User: The target is Putative prophage PSSB64-02, Orf2, from Pseudomonas: MTGLDPLADWNRRIDDRGSFLAEPEQHRQRLIDLARAALTEGQVCSEEFGEMLELLDCAKIWAEVELAEAEEIGLFVGRTPGEGK

The starting antibody Fv, numbered sequentially along each chain, is: VH: EVQLVQSGAEVKKPGASVKVSCKASGYSVRILEIHWVRQAPGQGLEWIGGIFPVFGEIKYRQKFQGRVTMTADTSTSTVYMELSSLRSEDTAVYYCARFLQISLPGTHVVASKVWGQGTLVTVSS VL: DVQVTQSPSSLSASVGDRVTITCRSSQSLQDSNGNNYLSWYLHKPGKAPQLLIYEGSSRFSGVPDRFSGSGSGTDFTLTISSLQPEDFATYYCMQGYDYPFTFGQGTKVEIK

Modelled complex:
Amino acid sequence: MTGLDPLADWNRRIDDRGSFLAEPEQHRQRLIDLARAALTEGQVCSEEFGEMLELLDCAKIWAEVELAEAEEIGLFVGRTPGEGK
Amino acid sequence: EVQLVQSGAEVKKPGASVKVSCKASGYSVRILEIHWVRQAPGQGLEWIGGIFPVFGEIKYRQKFQGRVTMTADTSTSTVYMELSSLRSEDTAVYYCARFLQISLPGTHVVASKVWGQGTLVTVSS
Amino acid sequence: DVQVTQSPSSLSASVGDRVTITCRSSQSLQDSNGNNYLSWYLHKPGKAPQLLIYEGSSRFSGVPDRFSGSGSGTDFTLTISSLQPEDFATYYCMQGYDYPFTFGQGTKVEIK
Repeated sequence: MTGLDPLADWNRRIDDRGSFLAEPEQHRQRLIDLARAALTEGQVCSEEFGEMLELLDCAKIWAEVELAEAEEIGLFVGRTPGEGK
Repeated sequence: EVQLVQSGAEVKKPGASVKVSCKASGYSVRILEIHWVRQAPGQGLEWIGGIFPVFGEIKYRQKFQGRVTMTADTSTSTVYMELSSLRSEDTAVYYCARFLQISLPGTHVVASKVWGQGTLVTVSS
Repeated sequence: DVQVTQSPSSLSASVGDRVTITCRSSQSLQDSNGNNYLSWYLHKPGKAPQLLIYEGSSRFSGVPDRFSGSGSGTDFTLTISSLQPEDFATYYCMQGYDYPFTFGQGTKVEIK
């Protein structure tokens, strides 16, 4: 269950870099759902919602670039990305 | 494919400020973790601080706290490091570098493979 | 703050020599998964530092086989098995375990 306060949940999860690194698109989609709930409940306006979506796109891209560069240098041999959260 | 290009050399007087730019190509600085490292003449490398715009994270080495400000302009894909109240011992080559940080909660850095070309800042009377 | 200390501060060597540089940390750089947050860089005047070794022992892509890293925890070593003309430079270790990130004082490798 998403929490009773979608914006508070979004704020807690937006900095969860481990989840972004483990499953970039899935974590992004989960946060989109929270952002949409926050909009529906009036916690954020349309402009703020758009900024939240843009931030999620950037965080997903960040995670994908980090994973690609780490793989290029061999970092993940025998390890799971995002481990240690 | 990330490249970092820094602004040119600067000559400053003690007490002034300097603002060095670091422009990223390949990816926007918004999604990069950019750190600053300097080398004074005859000295080793010294980490100054870093900025990570997507997560709003900025960290400074304690000795620079209060004198250094790092900012990002995502529209020009540029990070800035401003150092104020300059002293002669601030004379150094200043580098920006892209750090790779996979460990969480984000305190561990694996390496830095991409560096800017360096900016010589000279502080003299 | 985590301190890292390199030894020696400088050395003189000839092409073909084996060179060994050590880096000692004031606390362990190893996380609970066994990863060591120690990297090695080559630095020449007028150029940016170049990454050689990450995680204590992993050679960066494109770095020649003559460079190797070993050690864990607090004690790390960079070895150059057969020194080449392009290897005369200053070498730095860096700990990436905790803020503030710190470098060793450097080891200058000079032509004998």

Advisor: Every structure and every effect on binding here is a computational prediction, not a measurement.

User: What does VH R30→A/E57→T do?

Advisor: Predicted binding is essentially unchanged, so the start remains the running best. In CDR-H1, alanine gives up a salt bridge to target E54 and packing against C58. In CDR-H2, threonine replaces the salt bridge to target R17 with a hydrogen bond. Neither charge pair appears essential.

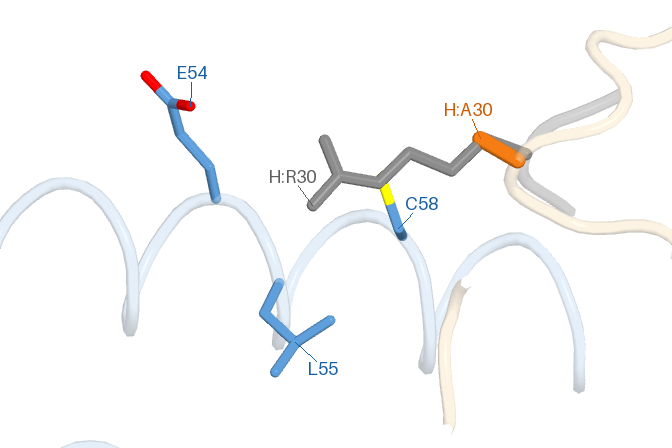
VH R30→A is shown near target E54, L55 and C58, with the old side chain gray, the new one orange and target residues blue. Dashes in these pictures mark polar contacts in a single prediction; the description keeps to bonds found in a majority of the models.

User: How about VH F52→V/F55→I/L100→S?

Advisor: This candidate is a poorer predicted binder and is dropped. The CDR-H2 phenylalanines normally lie against target R17 and W62, while L100 in CDR-H3 covers target E66, E69, A70 and I73. Smaller side chains may bury too little surface, but the candidate cannot be placed reliably, so its contacts are unknown.

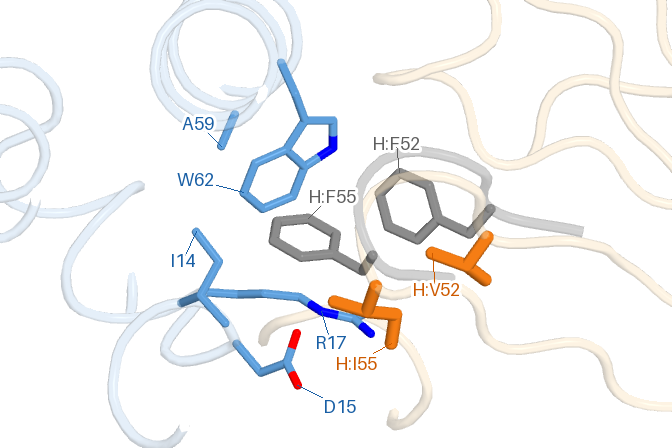
VH F52→V/F55→I is overlaid on the earlier pose, beside target I14, D15, R17, A59 and W62.

User: And VL N33→Y, in CDR-L1?

Advisor: It comes out level in the prediction and is not kept. Asparagine only grazes target E83, and tyrosine only grazes G84, suggesting a peripheral position.

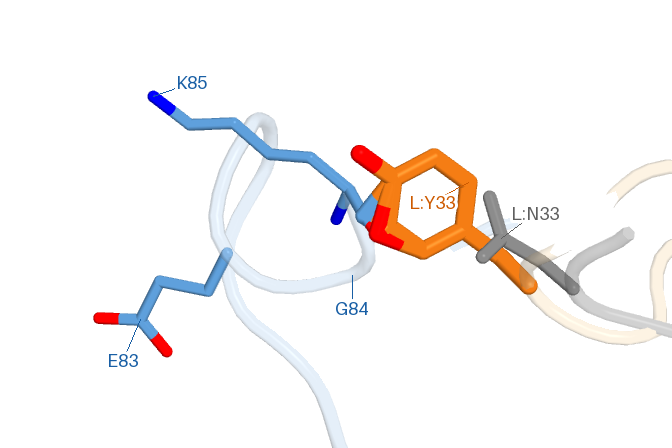
VL N33→Y is shown with target E83, G84 and K85.

User: What happens with VH R30→K/I31→V, in CDR-H1?

Advisor: Predicted binding stays about the same, and the running best stands. Lysine preserves the salt bridge to target E54, and valine, like isoleucine, meets target C58, I61 and W62. VH Y27 also reaches target I61, but the chemistry changes little.

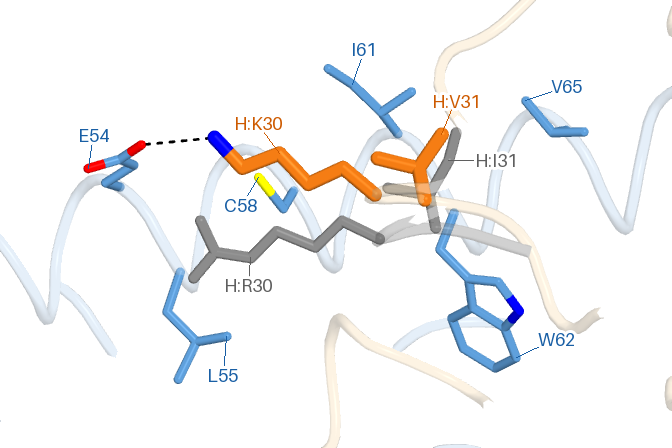
VH R30→K/I31→V appears beside target E54, C58, I61 and W62.

User: What about VL N35→Y?

Advisor: It is expected to bind about as well and is set aside. This CDR-L1 position trades a hydrogen bond to target R79 for packing against the same residue, apparently an even exchange.

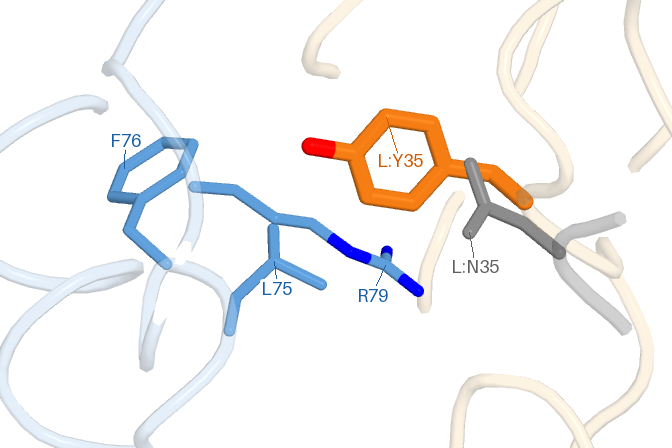
VL N35→Y is drawn with target L75, F76 and R79.

User: How does VH V54→L fare in CDR-H2?

Advisor: The prediction is a tie, so valine stays. Both side chains touch target C58, A59 and W62. The longer leucine finds no new partner, and neighboring VH F55 loses contact with target A59.

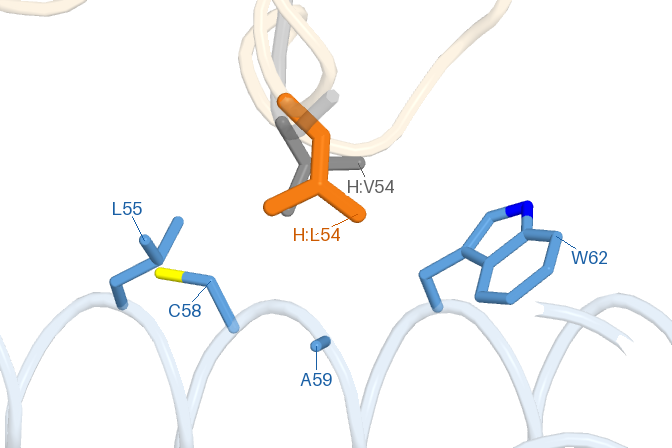
VH V54→L is shown against target L55, C58, A59 and W62.

User: And VH E57→T/L100→F/S103→Y?

Advisor: Predicted binding hardly moves, and none is carried forward. In CDR-H3, Y103 adds contacts that serine lacks, resting on target L75 and hydrogen bonding to its backbone and to R79. However, VH F100 loses target A70 and I73, and VH T57 holds target R17 by a hydrogen bond instead of a salt bridge. Gains and losses may cancel.

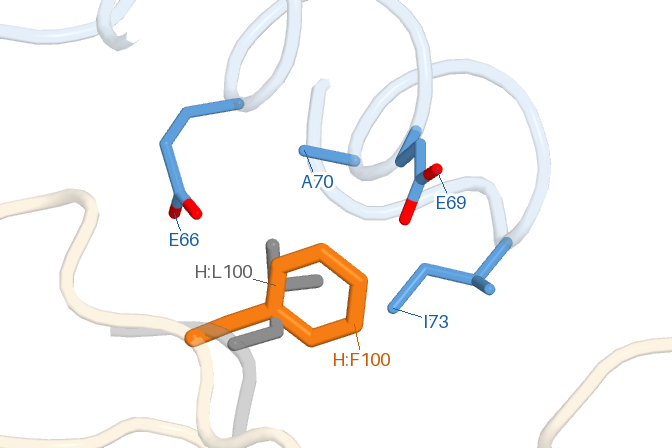
VH L100→F appears with target E66, E69, A70 and I73.

User: What does VL F60→V do in CDR-L2?

Advisor: It comes out ahead in the prediction and becomes the running best. Either residue contacts target I73, but with valine, VL S61 forms a backbone-to-backbone hydrogen bond to I73, while VL Y54 loses its own bond there. VH R98 and I102 gain packing on target E69 and L67, respectively, and VH V110 leaves target L75. The smaller side chain may let the loop settle closer to the end of the target helix.

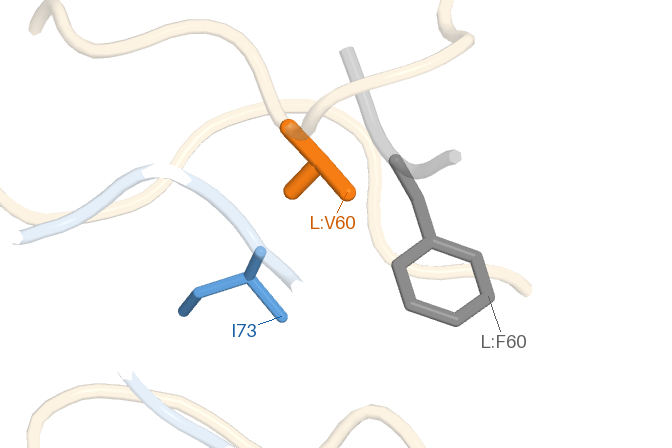
VL F60→V is shown beside target I73.

User: How about VL N35→E?

Advisor: Predicted binding is about unchanged, so it is not adopted. Asparagine now only brushes target R79 and K85, whereas glutamate forms a salt bridge with R79. That pairing may merely repay the cost of taking the charges away from water.

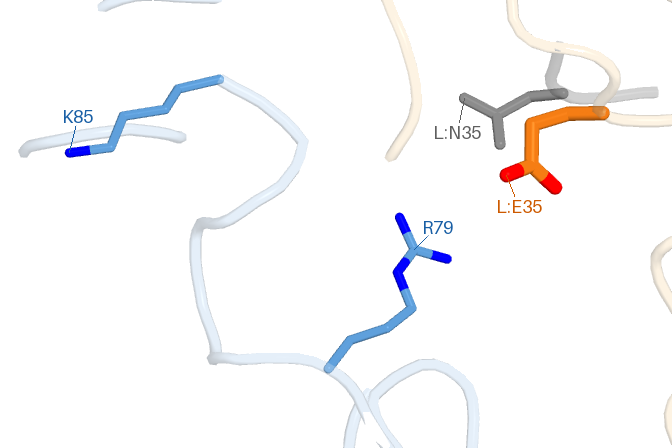
VL N35→E is drawn with target R79 and K85.

User: And VH I31→F?

Advisor: It is a comparable predicted binder, leaving the running best in place. The ring keeps target C58 and I61 but loses W62 and V65, so extra bulk brings no wider coverage. Elsewhere, VH R98 gains a hydrogen bond to the target V65 backbone, and VL E55 loses its salt bridge to target R79.

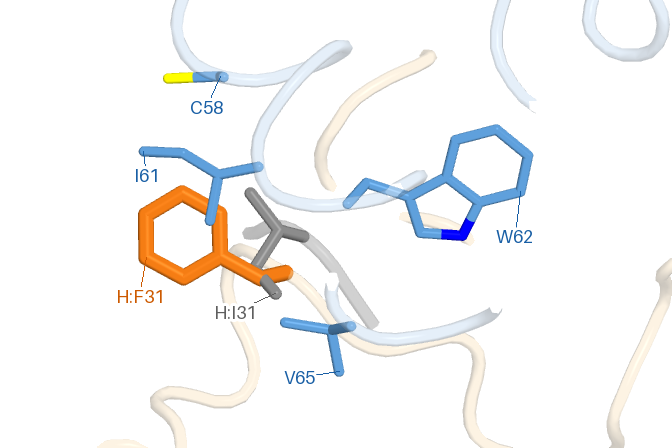
VH I31→F appears among target C58, I61, W62 and V65.

User: What about VH V54→Y/F55→Y with VL N35→Q?

Advisor: This candidate is expected to be a weaker binder and is discarded. VH Y54 adds target L55, but VH Y55 leaves target A59 and W62 for D15, while keeping R17. VL Q35 makes no lasting contact. Losing the nonpolar fit against target W62 is a plausible cause, though the mutations are not separated.

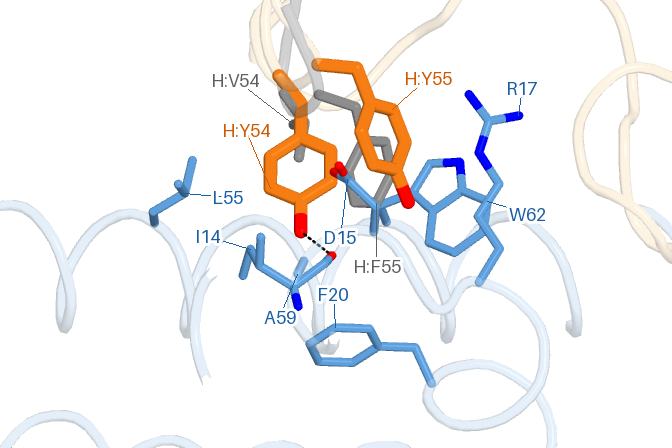
VH V54→Y/F55→Y is shown with target D15, R17, L55, A59 and W62.

User: What does VH R98→K do in CDR-H3?

Advisor: Predicted binding is improved, making this the running best. Lysine keeps arginine's salt bridges to target E66 and E69. VH I102 gains target V77 and VH V110 regains target L75, although VL E55 loses its pairing with target R79. The slimmer cation may suit this acidic patch while letting the loop adjust.

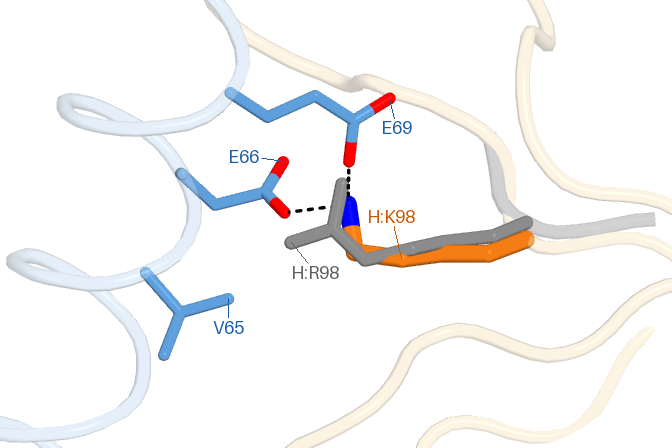
VH R98→K is drawn beside target V65, E66 and E69.

User: And VH I31→V/H108→S?

Advisor: The pair gives a better predicted binder and is carried forward. Valine keeps target C58, I61 and W62 but loses V65. In CDR-H3, serine skims target L75, where histidine has no stable contact. VH T107 takes over from V110 against target L75, VL S61 packs against target I73, and VH I102 loses target L67 and V77. Since I31→V earlier belongs to a neutral pair, serine may help by reshaping the loop, but neither mutation is tested alone.

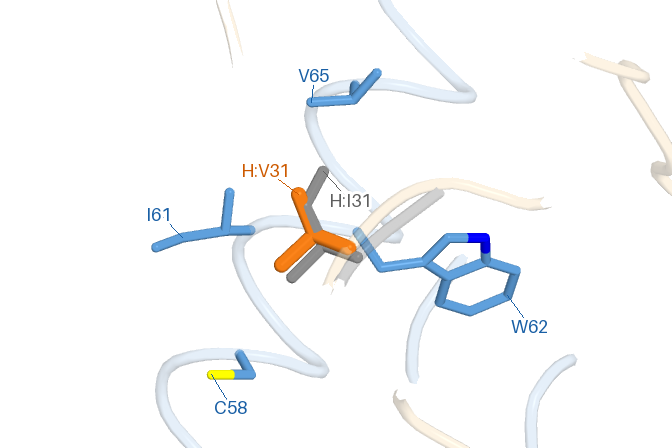
VH I31→V appears with target C58, I61, W62 and V65.

User: How does VH K98→R/T107→L with VL V60→L fare?

Advisor: It comes out behind in the prediction, so the running best holds. VH L107 adds target F76 to its L75 contact, but VH R98 keeps a salt bridge only to target E66. VL L60 still touches target I73, while VL S61 stops packing there, and CDR-H1 loses some contact with target C58 and I61. Undoing the favorable lysine probably contributes, and enlarging VL position 60 may too.

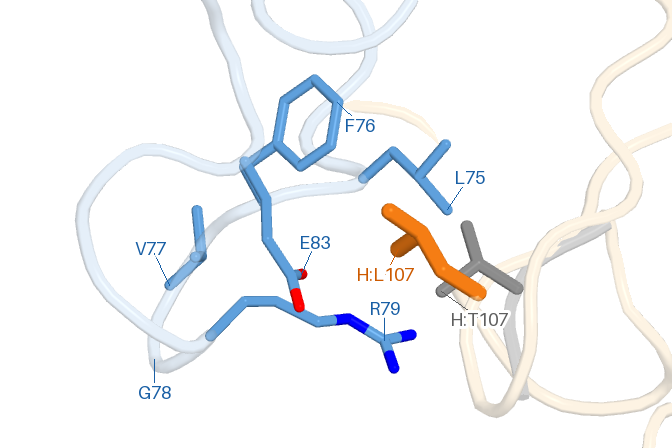
VH T107→L is shown near target L75, F76, V77 and R79.

User: What about VH R30→I/F52→L with VL Q30→V?

Advisor: This is expected to be a stronger binder and becomes the running best. VH I30 gives up the salt bridge to target E54 but stays on C58. VH L52 releases target R17 and keeps W62, which VH V54 now also touches. VL position 30, in CDR-L1, has no persistent contact before or after. Aliphatic packing may suit this face of the helix, though no single mutation can take the credit.

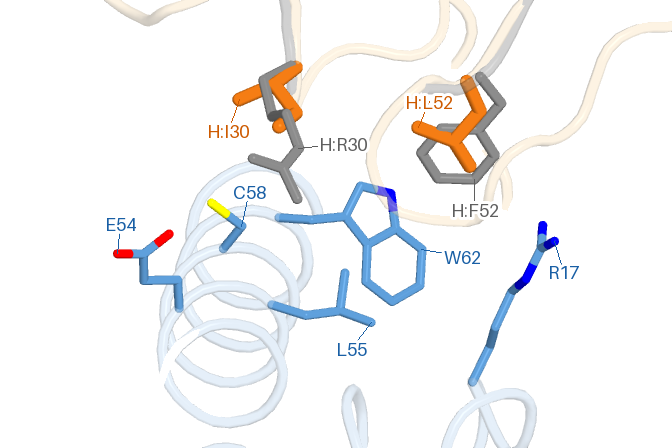
VH R30→I/F52→L is drawn with target R17, E54, C58 and W62.

User: And VH T107→I?

Advisor: Predicted binding is much the same, so threonine stays. Both contact target L75 and F76. Isoleucine also reaches target R79, which regains its salt bridge with VL E55, but VH I102 loses target L21, perhaps offsetting those gains.

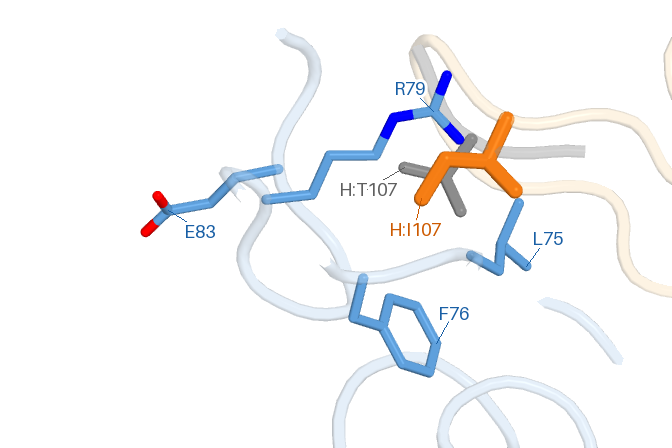
VH T107→I appears beside target L75, F76, R79 and E83.

User: What happens with VH E57→N/L100→K?

Advisor: Predicted binding is sharply reduced, and the candidate is rejected. Asparagine turns the salt bridge to target R17 into a hydrogen bond. Lysine forms salt bridges with target E66 and E69, where leucine simply packs, but VH Q101 loses its backbone hydrogen bond to E66 and VH I102 its packing there. Because E57→T is tolerated in earlier combinations, lysine is the likelier cause, perhaps by disturbing CDR-H3 at a patch that VH K98 already serves.

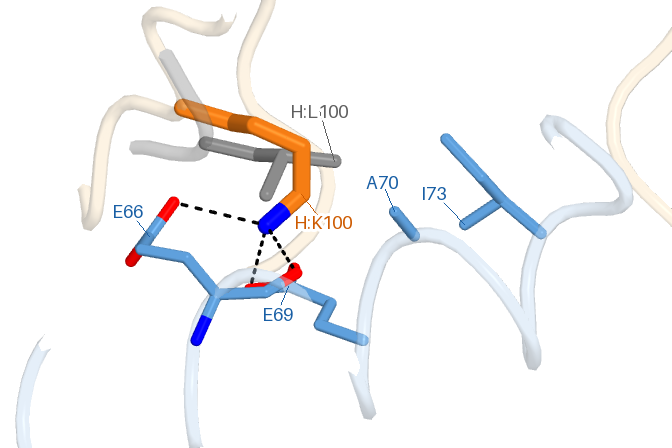
VH L100→K is shown with target E66, E69, A70 and I73.

User: Which candidate is best overall?

Advisor: The one carrying VH R30→I/I31→V/F52→L/R98→K/H108→S and VL Q30→V/F60→V, a far better predicted binder than the start, with a confidently modelled interface: VH: EVQLVQSGAEVKKPGASVKVSCKASGYSVIVLEIHWVRQAPGQGLEWIGGILPVFGEIKYRQKFQGRVTMTADTSTSTVYMELSSLRSEDTAVYYCAKFLQISLPGTSVVASKVWGQGTLVTVSS VL: DVQVTQSPSSLSASVGDRVTITCRSSQSLVDSNGNNYLSWYLHKPGKAPQLLIYEGSSRVSGVPDRFSGSGSGTDFTLTISSLQPEDFATYYCMQGYDYPFTFGQGTKVEIK

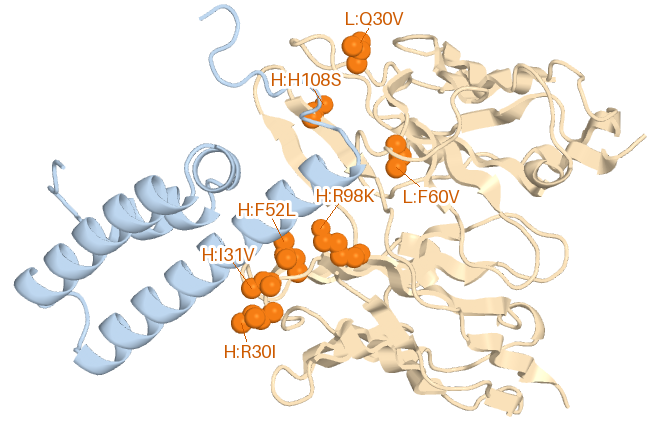
The final complex shows the target in pale blue, the binder in pale orange and side chains that differ from the start as orange spheres.

User: What does this target want from a binder?

Advisor: The predictions favor nonpolar cover over target C58, A59, I61 and W62, from aliphatic residues at VH 30, 31, 52 and 54 and phenylalanine at VH 55. At target E66 and E69, they favor lysine at VH 98 beside hydrophobic VH L100 and I102. Around target I73 and L75, they favor a compact valine at VL 60, with VL Y54 and S61 bonding to the target backbone.

They argue against shrinking VH 52, 55 and 100 together, and against the combinations that put tyrosines at VH 54 and 55 or lysine at VH 100. The salt bridge to target E54 appears dispensable, and extra contacts with target R79 bring no predicted gain.